The target was a PAAR motif protein with this sequence: MGKPAARKGDLVVTSCTHQVQGQPPAPAPPIVAPMPIPFQGKFEQKLSKKVKIGGKLVALKGSQGKTQAHPPIPPPGTSPIKFVKEPNKTAEITKGSSSVKIEGKPVARIGDPVKTCSELPPPHGTVTPGPGKPTKVFIGG

The starting design was an 87-residue minibinder: MKIEELEDVDFISKKPYYYVEKVSENIKLYAIITDKKGKYPPTVFLVIATEKDGKIFISSISEVKLSKKDYKEFKKFAKKYYKKYLK

The two are predicted to dock like this:
């Protein structure tokens, strides 16, 4: 069985969990709570240097994408202070094909697991198709 | 043997050369020879693919550097290499 190849511009759309510090109304002290923070990343980094599929560089295990805006959404009833630990705002594909490798790395497919900067244990999402024409090239493994 | 390209897959190279052998009705071996300027031996991508219902299913990609002898006798090398991977 094969899955469509992942390529430059494919996405991960998920929600991270981060500890966020917020300020309730006086006289209450600041509080910290785990908060859902949207993560929407596009894989554009650490792609194949040798192979394109449908005109787009192939994504591999280890390919990375940065999220769009990733602000500290505060706990309800508070105003935002900061992330307790600043997120790196980066997603990475953690697994690819068991049988197809390029540059010594498994080729990534749509549906393959992704880790983000979430403070929960991975996996945090999967590779989803970016905009444009879907590929007719499926990768086994 | 007729030279053809593996549709929708492009190996970044100045002068790719495609060798294709039909293994069975639906299974093909593609050997893509990428000629990098000033480098020897050339890098070859050996691709085992099935084409069905307008889709391409890649089951294997291997990146191989050929000896001068194997490059000169590439068809013989490709057949032997393919049989090794189908055992």
């Amino acid at each position: 069985m094969g899955k469509p190849a992942a390529r430059k511009g494919d996405l991960v759309v998920t929600s991270c969990t981060h500890q966020v510090q917020g300020q309730p109304p006086a006289p209450a002290p600041p509080i910290v709570a785990p908060m859902p923070i949207p993560f929407q990343g596009k894989f554009e980094q650490k792609l194949s240097k040798k192979v394109k599929i449908g005109g787009k560089l192939v994504a591999l295990k280890g390919s990375q994408g940065k999220t769009q805006a990733h602000p500290p959404i505060p706990p309800p009833g508070t105003s935002p202070i900061k992330f307790v630990k600043e997120p790196n705002k980066t997603a990475e594909i953690t697994k690819g094909s068991s049988s197809v490798k390029i540059e010594g790395k498994p080729v990534a497919r749509i549906g393959d697991p992704v880790k983000t900067c979430s403070e929960l244990p991975p996996p945090h999402g999967t590779v989803t198709p970016g905009p444009g024409k879907p590929t007719k090239v499926f990768i086994g493994g | 043997m007729k030279i053809e390209e593996l549709e929708d897959v492009d190996f970044i190279s100045k002068k790719p050369y495609y060798y294709v052998e039909k293994v069975s009705e639906n299974i093909k071996l593609y050997a893509i020879i990428t000629d990098k300027k000033g480098k020897y031996p050339p890098t070859v991508f050996l691709v085992i693919a099935t084409e069905k219902d307008g889709k391409i299913f890649i089951s294997s990609i291997s990146e191989v550097k050929l000896s001068k002898k194997d490059y000169k006798e590439f068809k013989k090398f490709a057949k032997k290499y393919y049989k090794k991977y189908l055992k």

The site centred on the target's hydrophobic Val51, Ile53, Val100, Ile102, Val137, Phe138 and Ile139, with several lysines nearby. Binder residues 8 to 12 made backbone hydrogen bonds along the target's Lys50 to Gly54, while the binder's fifth strand paired with the target's Lys136 to Gly140. All structures and binding outcomes here were computed, not measured. Each candidate was made by changing the parent, meaning the best binder so far.

The first candidate changed isoleucine 58 to glutamate. Ile58 had rested against the target's Val100, Val137 and Ile139, with backbone hydrogen bonds to Phe138 and Gly140. The predicted verdict on binding was strongly unfavorable. No reliable bound arrangement emerged, probably because burying a charge among hydrocarbon side chains is costly. The starting design remained the parent.

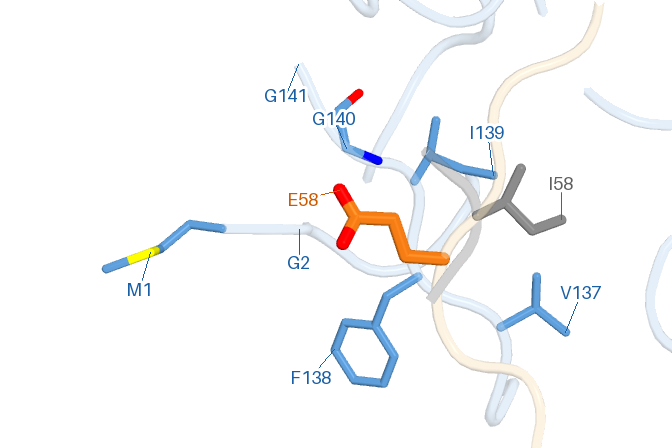
Isoleucine 58 to glutamate on the parent's pose, with the old side chain gray, the new one orange, and target residues including Val137, Phe138 and Ile139 blue. Each close-up shows one of several predicted models, with close polar atoms joined by dashes; some don't hold up in repeat predictions, and the text doesn't count them.

Next came aspartate 8 to histidine with isoleucine 56 to glutamate. Asp8 had bonded through its backbone to the target's Gly54; Ile56 had paired with the target's Lys136 and Phe138 and touched Val137. Introducing both greatly decreased predicted affinity, and the binder's placement became uncertain. A charge beside the target's Val137 was a plausible cause, though histidine may have contributed.

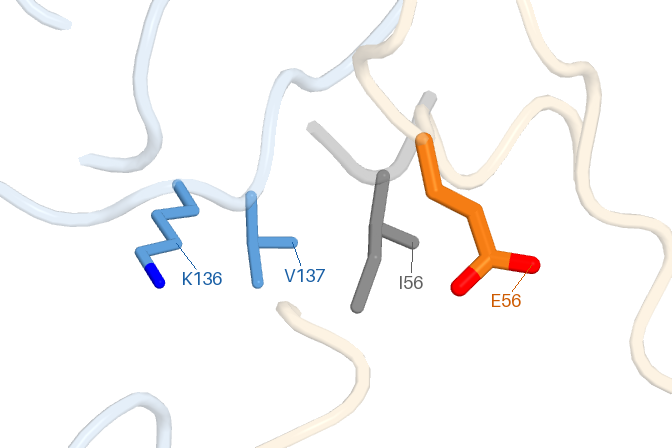
Isoleucine 56 to glutamate on the parent's pose, near target Lys136 and Val137.

Another candidate combined isoleucine 12 to phenylalanine with lysine 55 to threonine. Ile12 had leaned on the target's Lys50 and Lys52, and Lys55 on its Phe138. Per the model, binding moved sharply downward. With no dependable complex to inspect, a poor fit for the larger ring was only a guess.

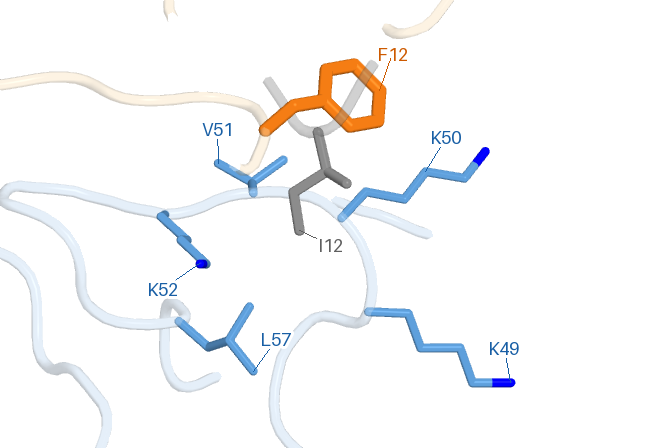
Isoleucine 12 to phenylalanine, near target Lys50, Val51 and Lys52.

Isoleucine 56 to tryptophan was tried alone, replacing the side chain that met the target's Val137. For predicted binding, this was highly detrimental, leaving no convincing docked structure. Tryptophan is also hydrophobic, so its bulk or shape was the likely problem.

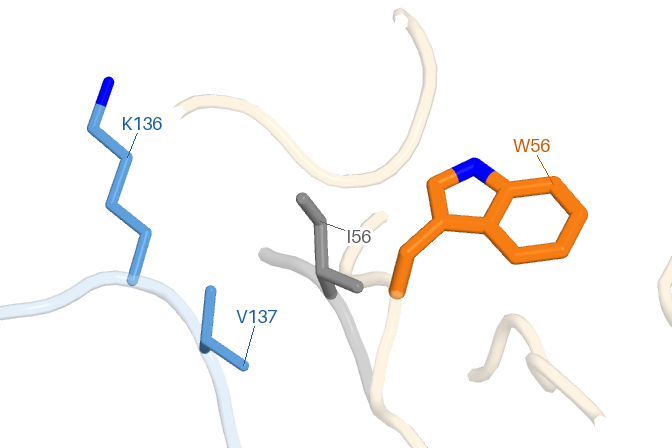
Isoleucine 56 to tryptophan, beside target Lys136 and Val137.

Lysine 55 to aspartate came with serine 60 to tyrosine. Lys55 had contacted the target's Phe138, while Ser60 only grazed its Ser99 and Val100. The pair had essentially no computed effect, and the parent stayed. Both replacements kept those contacts, and binder Ile61 gained a backbone hydrogen bond to the target's Lys101. A positive charge at 55 seemed dispensable.

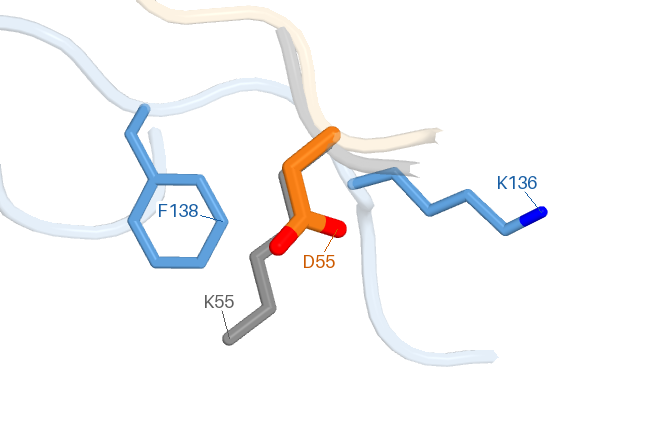
Lysine 55 to aspartate, near target Lys136 and Phe138.

The next candidate changed valine 9 to tryptophan, lysine 55 to methionine, isoleucine 58 to methionine and glutamate 63 to tyrosine. Val9 had touched the target's Ile53 and Val137, Lys55 its Phe138, and Ile58 its hydrophobic cluster; Glu63 had formed a salt bridge with its Lys50. Together the changes were predicted to make a much looser binder. It could not be placed reliably, and neither crowding nor the missing salt bridge could be singled out.

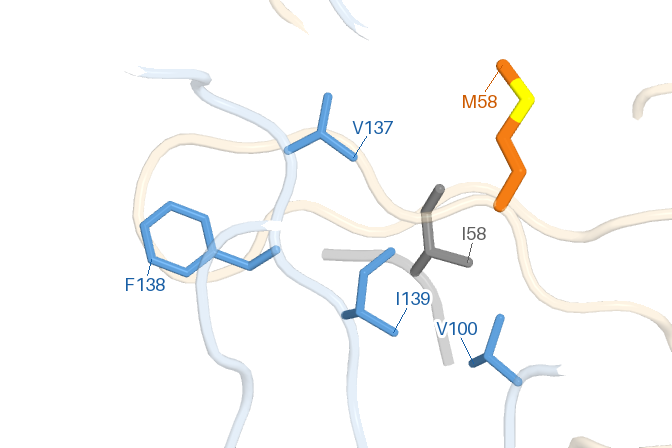
Isoleucine 58 to methionine on the parent's pose, near target Val100, Val137 and Ile139.

Lysine 36 to aspartate, lysine 55 to serine, phenylalanine 57 to valine and isoleucine 58 to leucine followed. Lys36 had sat near the target's like-charged Lys50, Lys55 and Phe57 against its Phe138, and Ile58 in the cluster. The computed verdict was neutral, so none was kept. Asp36 made no lasting contact, Ser55 and Val57 still met the target's Phe138, and Ser55 also reached its Lys136. Leu58 kept the strand pairing but lost the target's Val100, and binder Ile56 slipped off its Val137. Leucine appeared tolerable in this company, perhaps because it resembles isoleucine.

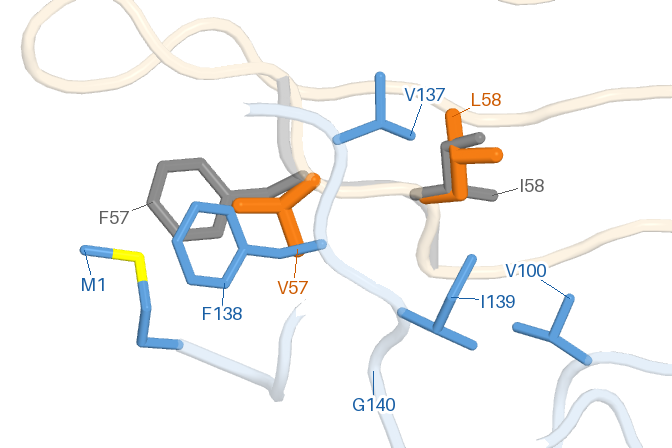
Isoleucine 58 to leucine and phenylalanine 57 to valine, near target Val100, Val137, Phe138 and Ile139.

Isoleucine 58 to histidine was paired with serine 59 to threonine, altering the cluster contact and a neighbour hydrogen-bonded to the target's Ser99. Introducing them cut modelled affinity severely, and no trustworthy pose remained. A polar ring probably suited the cluster poorly, although threonine's share was unknown.

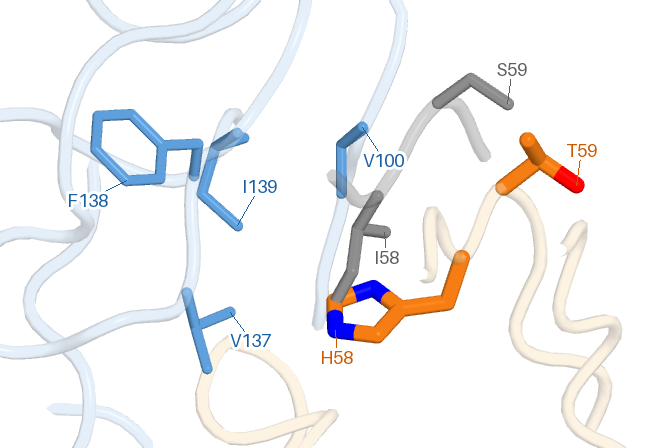
Isoleucine 58 to histidine and serine 59 to threonine on the parent's pose, near target Val100, Val137 and Ile139.

Isoleucine 61 to methionine came with lysine 69 to glutamate. Ile61 had lain against the target's Val100 and Ile102, while Lys69, in a helix, had no regular partner on the target. Per the model, binding moved far upward, and this became the parent. Met61 kept both contacts and made backbone hydrogen bonds to the target's Ser99 and Lys101. Binder Glu7 and Asp8 now reached the target's Lys136, and binder Phe45 its Val51. Flexible, unbranched methionine may have let the strand settle closer, though the two changes were not separated.

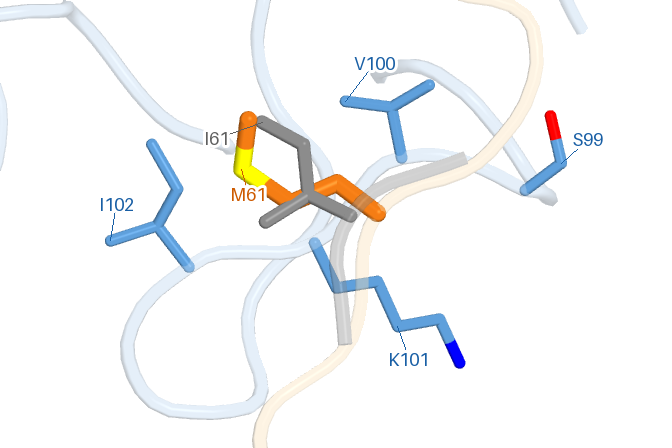
Isoleucine 61 to methionine, beside target Ser99, Val100, Lys101 and Ile102.

The following candidate changed aspartate 8 to tryptophan, valine 9 to asparagine, serine 60 to methionine and methionine 61 to phenylalanine. In this parent Asp8 also formed a salt bridge with the target's Lys136, Val9 met its Ile53 and Val137, and Ser60 adjoined Met61's contacts with its Val100 and Ile102. For predicted binding, the set was very detrimental. No clear complex formed; lost hydrophobic contact at 9 and excess bulk at 61 were both possible causes.

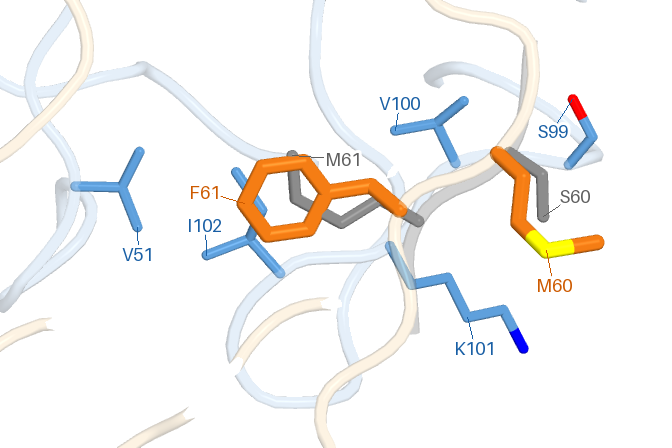
Methionine 61 to phenylalanine and serine 60 to methionine, near target Val51, Val100 and Ile102.

Aspartate 8 to proline altered only the loop residue bonded to the target's Gly54 and Lys136. The prediction was strongly unfavorable, with no settled pose. Proline lacks both the charge and a backbone amide hydrogen, and it restricts loop geometry, any of which could have mattered.

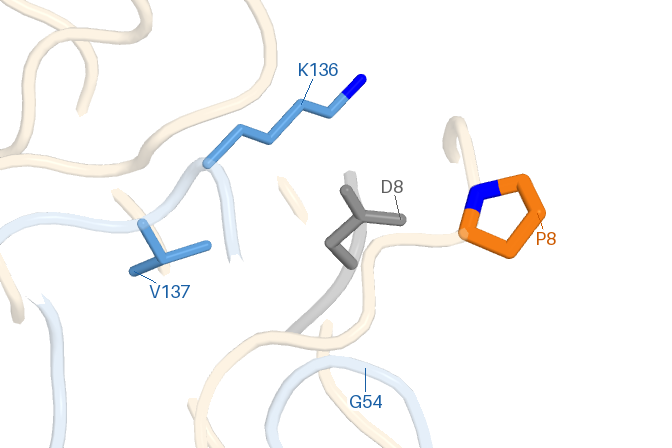
Aspartate 8 to proline on the parent's pose, near target Gly54, Lys136 and Val137.

Next were aspartate 10 to glutamate, valine 44 to leucine, phenylalanine 77 to leucine and lysine 87 to arginine. Only Asp10 had steadily engaged the target, pairing with the backbone of its Lys52. The changes were expected to make a tighter binder, and all were carried forward. Glu10 kept that bond and also lay against the lysine, while binder Glu7 lost the target's Lys136. Glutamate's longer reach was a reasonable explanation, but the other changes might have helped through the fold.

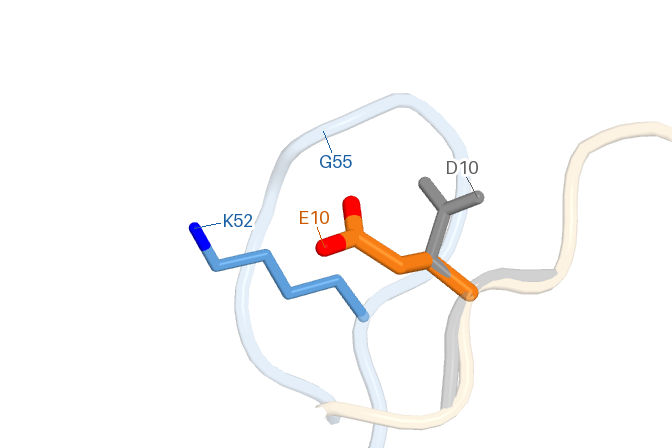
Aspartate 10 to glutamate, near target Lys52 and Gly55.

Isoleucine 12 to phenylalanine returned, now with lysine 55 to tyrosine. Ile12 had touched the target's Lys50 and Lys52, and Lys55 its Phe138. The modelled verdict was unfavorable. Phe12 lost the target's Lys52, while Tyr55 added its Lys136. Since position 55 had tolerated other replacements, and both Phe12 candidates fell behind, suspicion rested on phenylalanine.

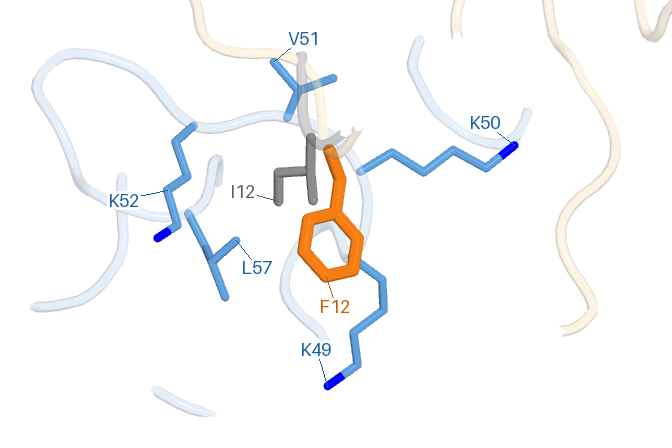
Isoleucine 12 to phenylalanine, beside target Lys50, Lys52 and Leu57.

Threonine 50 to aspartate accompanied isoleucine 58 to proline. Binder Thr50 had no consistent target contact, whereas Ile58 supplied both packing and strand pairing. Introducing these greatly lowered predicted affinity and left the pose unresolved. Proline cannot donate a backbone hydrogen bond, so it probably disrupted the pairing.

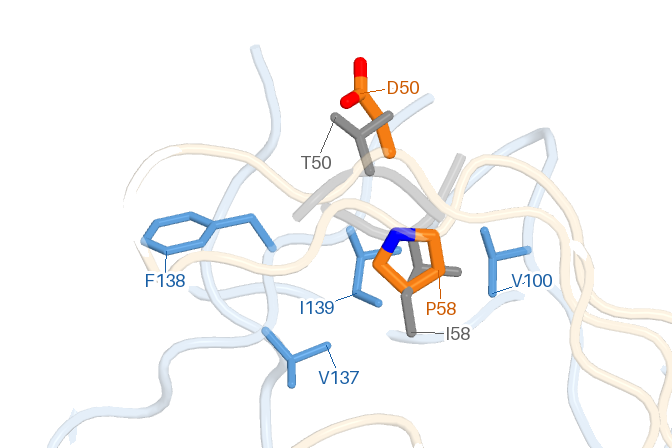
Isoleucine 58 to proline and threonine 50 to aspartate, with target Val100, Val137, Phe138 and Ile139.

Tyrosine 85 to lysine changed a loop residue with no persistent target contact. Per the model, binding moved neither up nor down, and the parent was retained. Lys85 likewise stayed clear of the target.

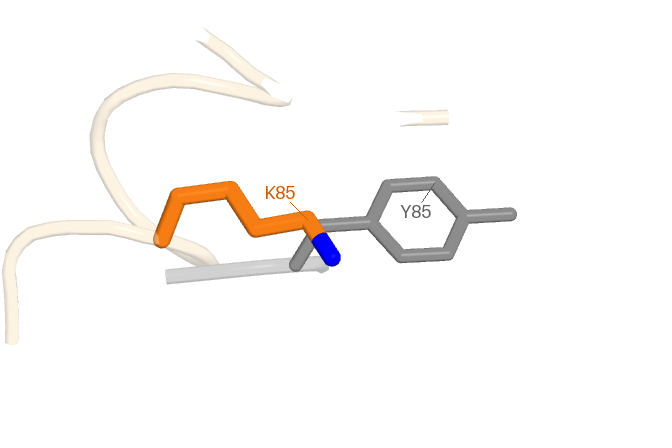
Tyrosine 85 to lysine, with the parent overlaid on the new pose and no target residue near enough to draw.

Isoleucine 56 to lysine was combined with methionine 61 to isoleucine. Ile56 had touched the target's Val137, and Met61 its Ser99 through Ile102. For computed binding, this was highly detrimental. Lys56 kept the old contacts but put a charged residue beside a valine. Ile61 kept the packing but lacked the backbone bonds to the target's Ser99 and Lys101, which supported a role for methionine without isolating it.

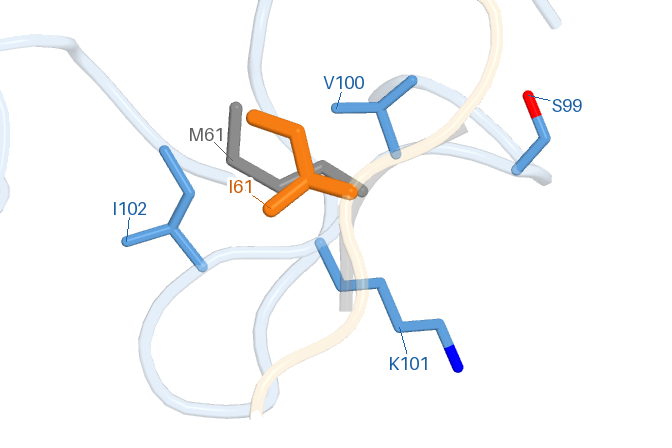
Methionine 61 to isoleucine, beside target Ser99, Val100, Lys101 and Ile102.

Another candidate changed glutamate 10 to asparagine, lysine 37 to arginine, threonine 43 to phenylalanine and isoleucine 56 to histidine. Glu10 and Ile56 had rested on the target's Lys52 and Val137, respectively; Lys37 and Thr43 merely brushed its Lys49 and Lys50. The predicted effect was unfavorable. Arg37 bonded to the backbone of the target's Lys49 and Phe43 met its Lys50, but Asn10 retained only the backbone bond. That lost packing, or polar His56 against the target's Val137, may have outweighed the additions.

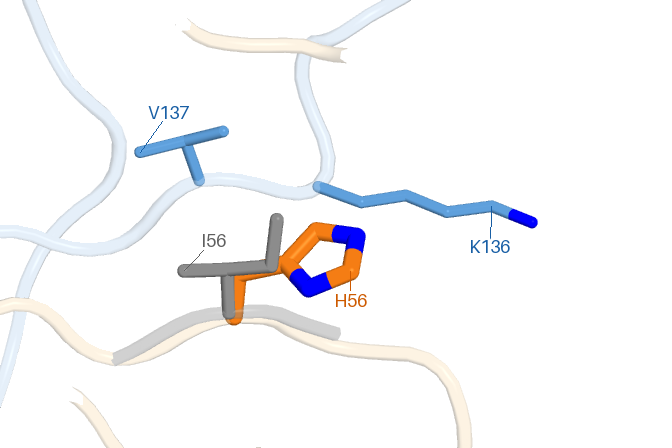
Isoleucine 56 to histidine, near target Lys136 and Val137.

Phenylalanine 57 to glutamate came with methionine 61 to leucine. Phe57 had contacted the target's Met1 and Phe138, and Met61 its Ser99 through Ile102. The pair was predicted to make a looser binder. Glu57 kept the target's Phe138 and traded its Met1 for a hydrogen bond to its Gly2 backbone. Leu61 held only the target's Ile102, so weaker strand pairing was a likely contributor.

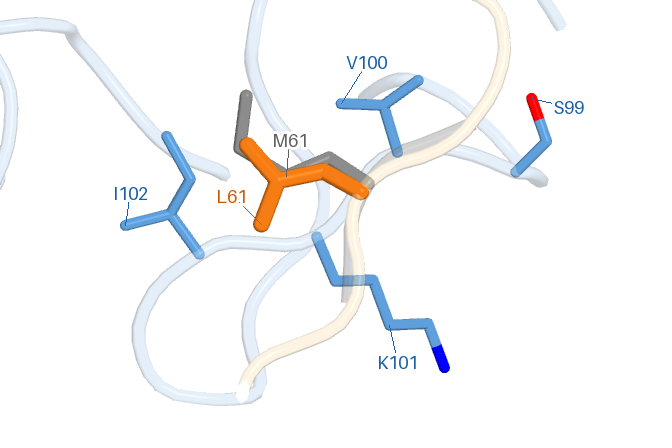
Methionine 61 to leucine, beside target Ser99, Val100, Lys101 and Ile102.

Glutamate 5 to glycine changed a loop residue without a stable target contact. The computed verdict was favorable, and the change was kept. Gly5 made no steady contact either, so the contacts did not explain the gain.

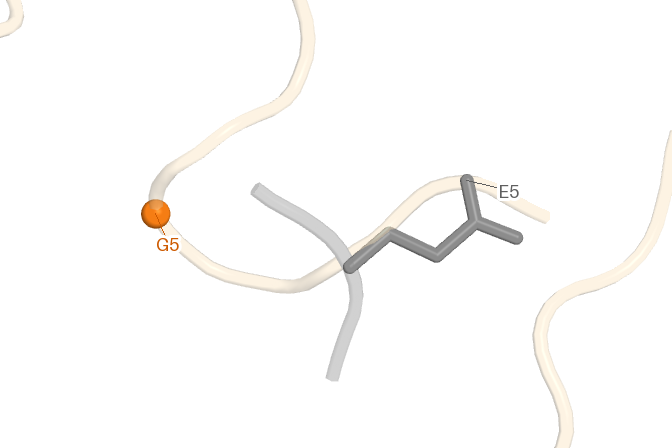
Glutamate 5 to glycine, with the parent overlaid on the new pose and no target residue near enough to draw.

That candidate was the best overall, predicted to bind far better than the start, with a confidently modelled interface. It carried Gly5, Glu10, Leu44, Met61, Glu69, Leu77 and Arg87 in this sequence: MKIEGLEDVEFISKKPYYYVEKVSENIKLYAIITDKKGKYPPTLFLVIATEKDGKIFISSMSEVKLSKEDYKEFKKLAKKYYKKYLR

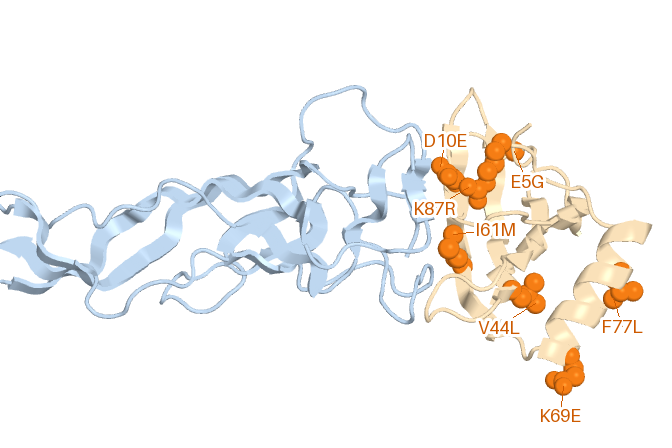
The final complex, with the target pale blue, the binder pale orange and side chains differing from the start as orange spheres.

Against this target, the predictions favored backbone pairing through binder residues 8 to 12 and 56 to 61, supported by medium-sized aliphatic side chains. That meant isoleucine at 56 against the target's Val137, isoleucine or possibly leucine at 58 against its Val137 and Ile139, and methionine at 61 against its Val100 and Ile102. Combined changes gave weaker support for binder Val9, Glu10 and Ile12, and for keeping Glu63 opposite the target's Lys50. Position 55 appeared more forgiving. The predictions argued against charged or polar residues at 56 and 58, tryptophan at 56, and proline at 8 or 58; aromatic rings at 9, 12 and 61 were also suspect, though never tested alone.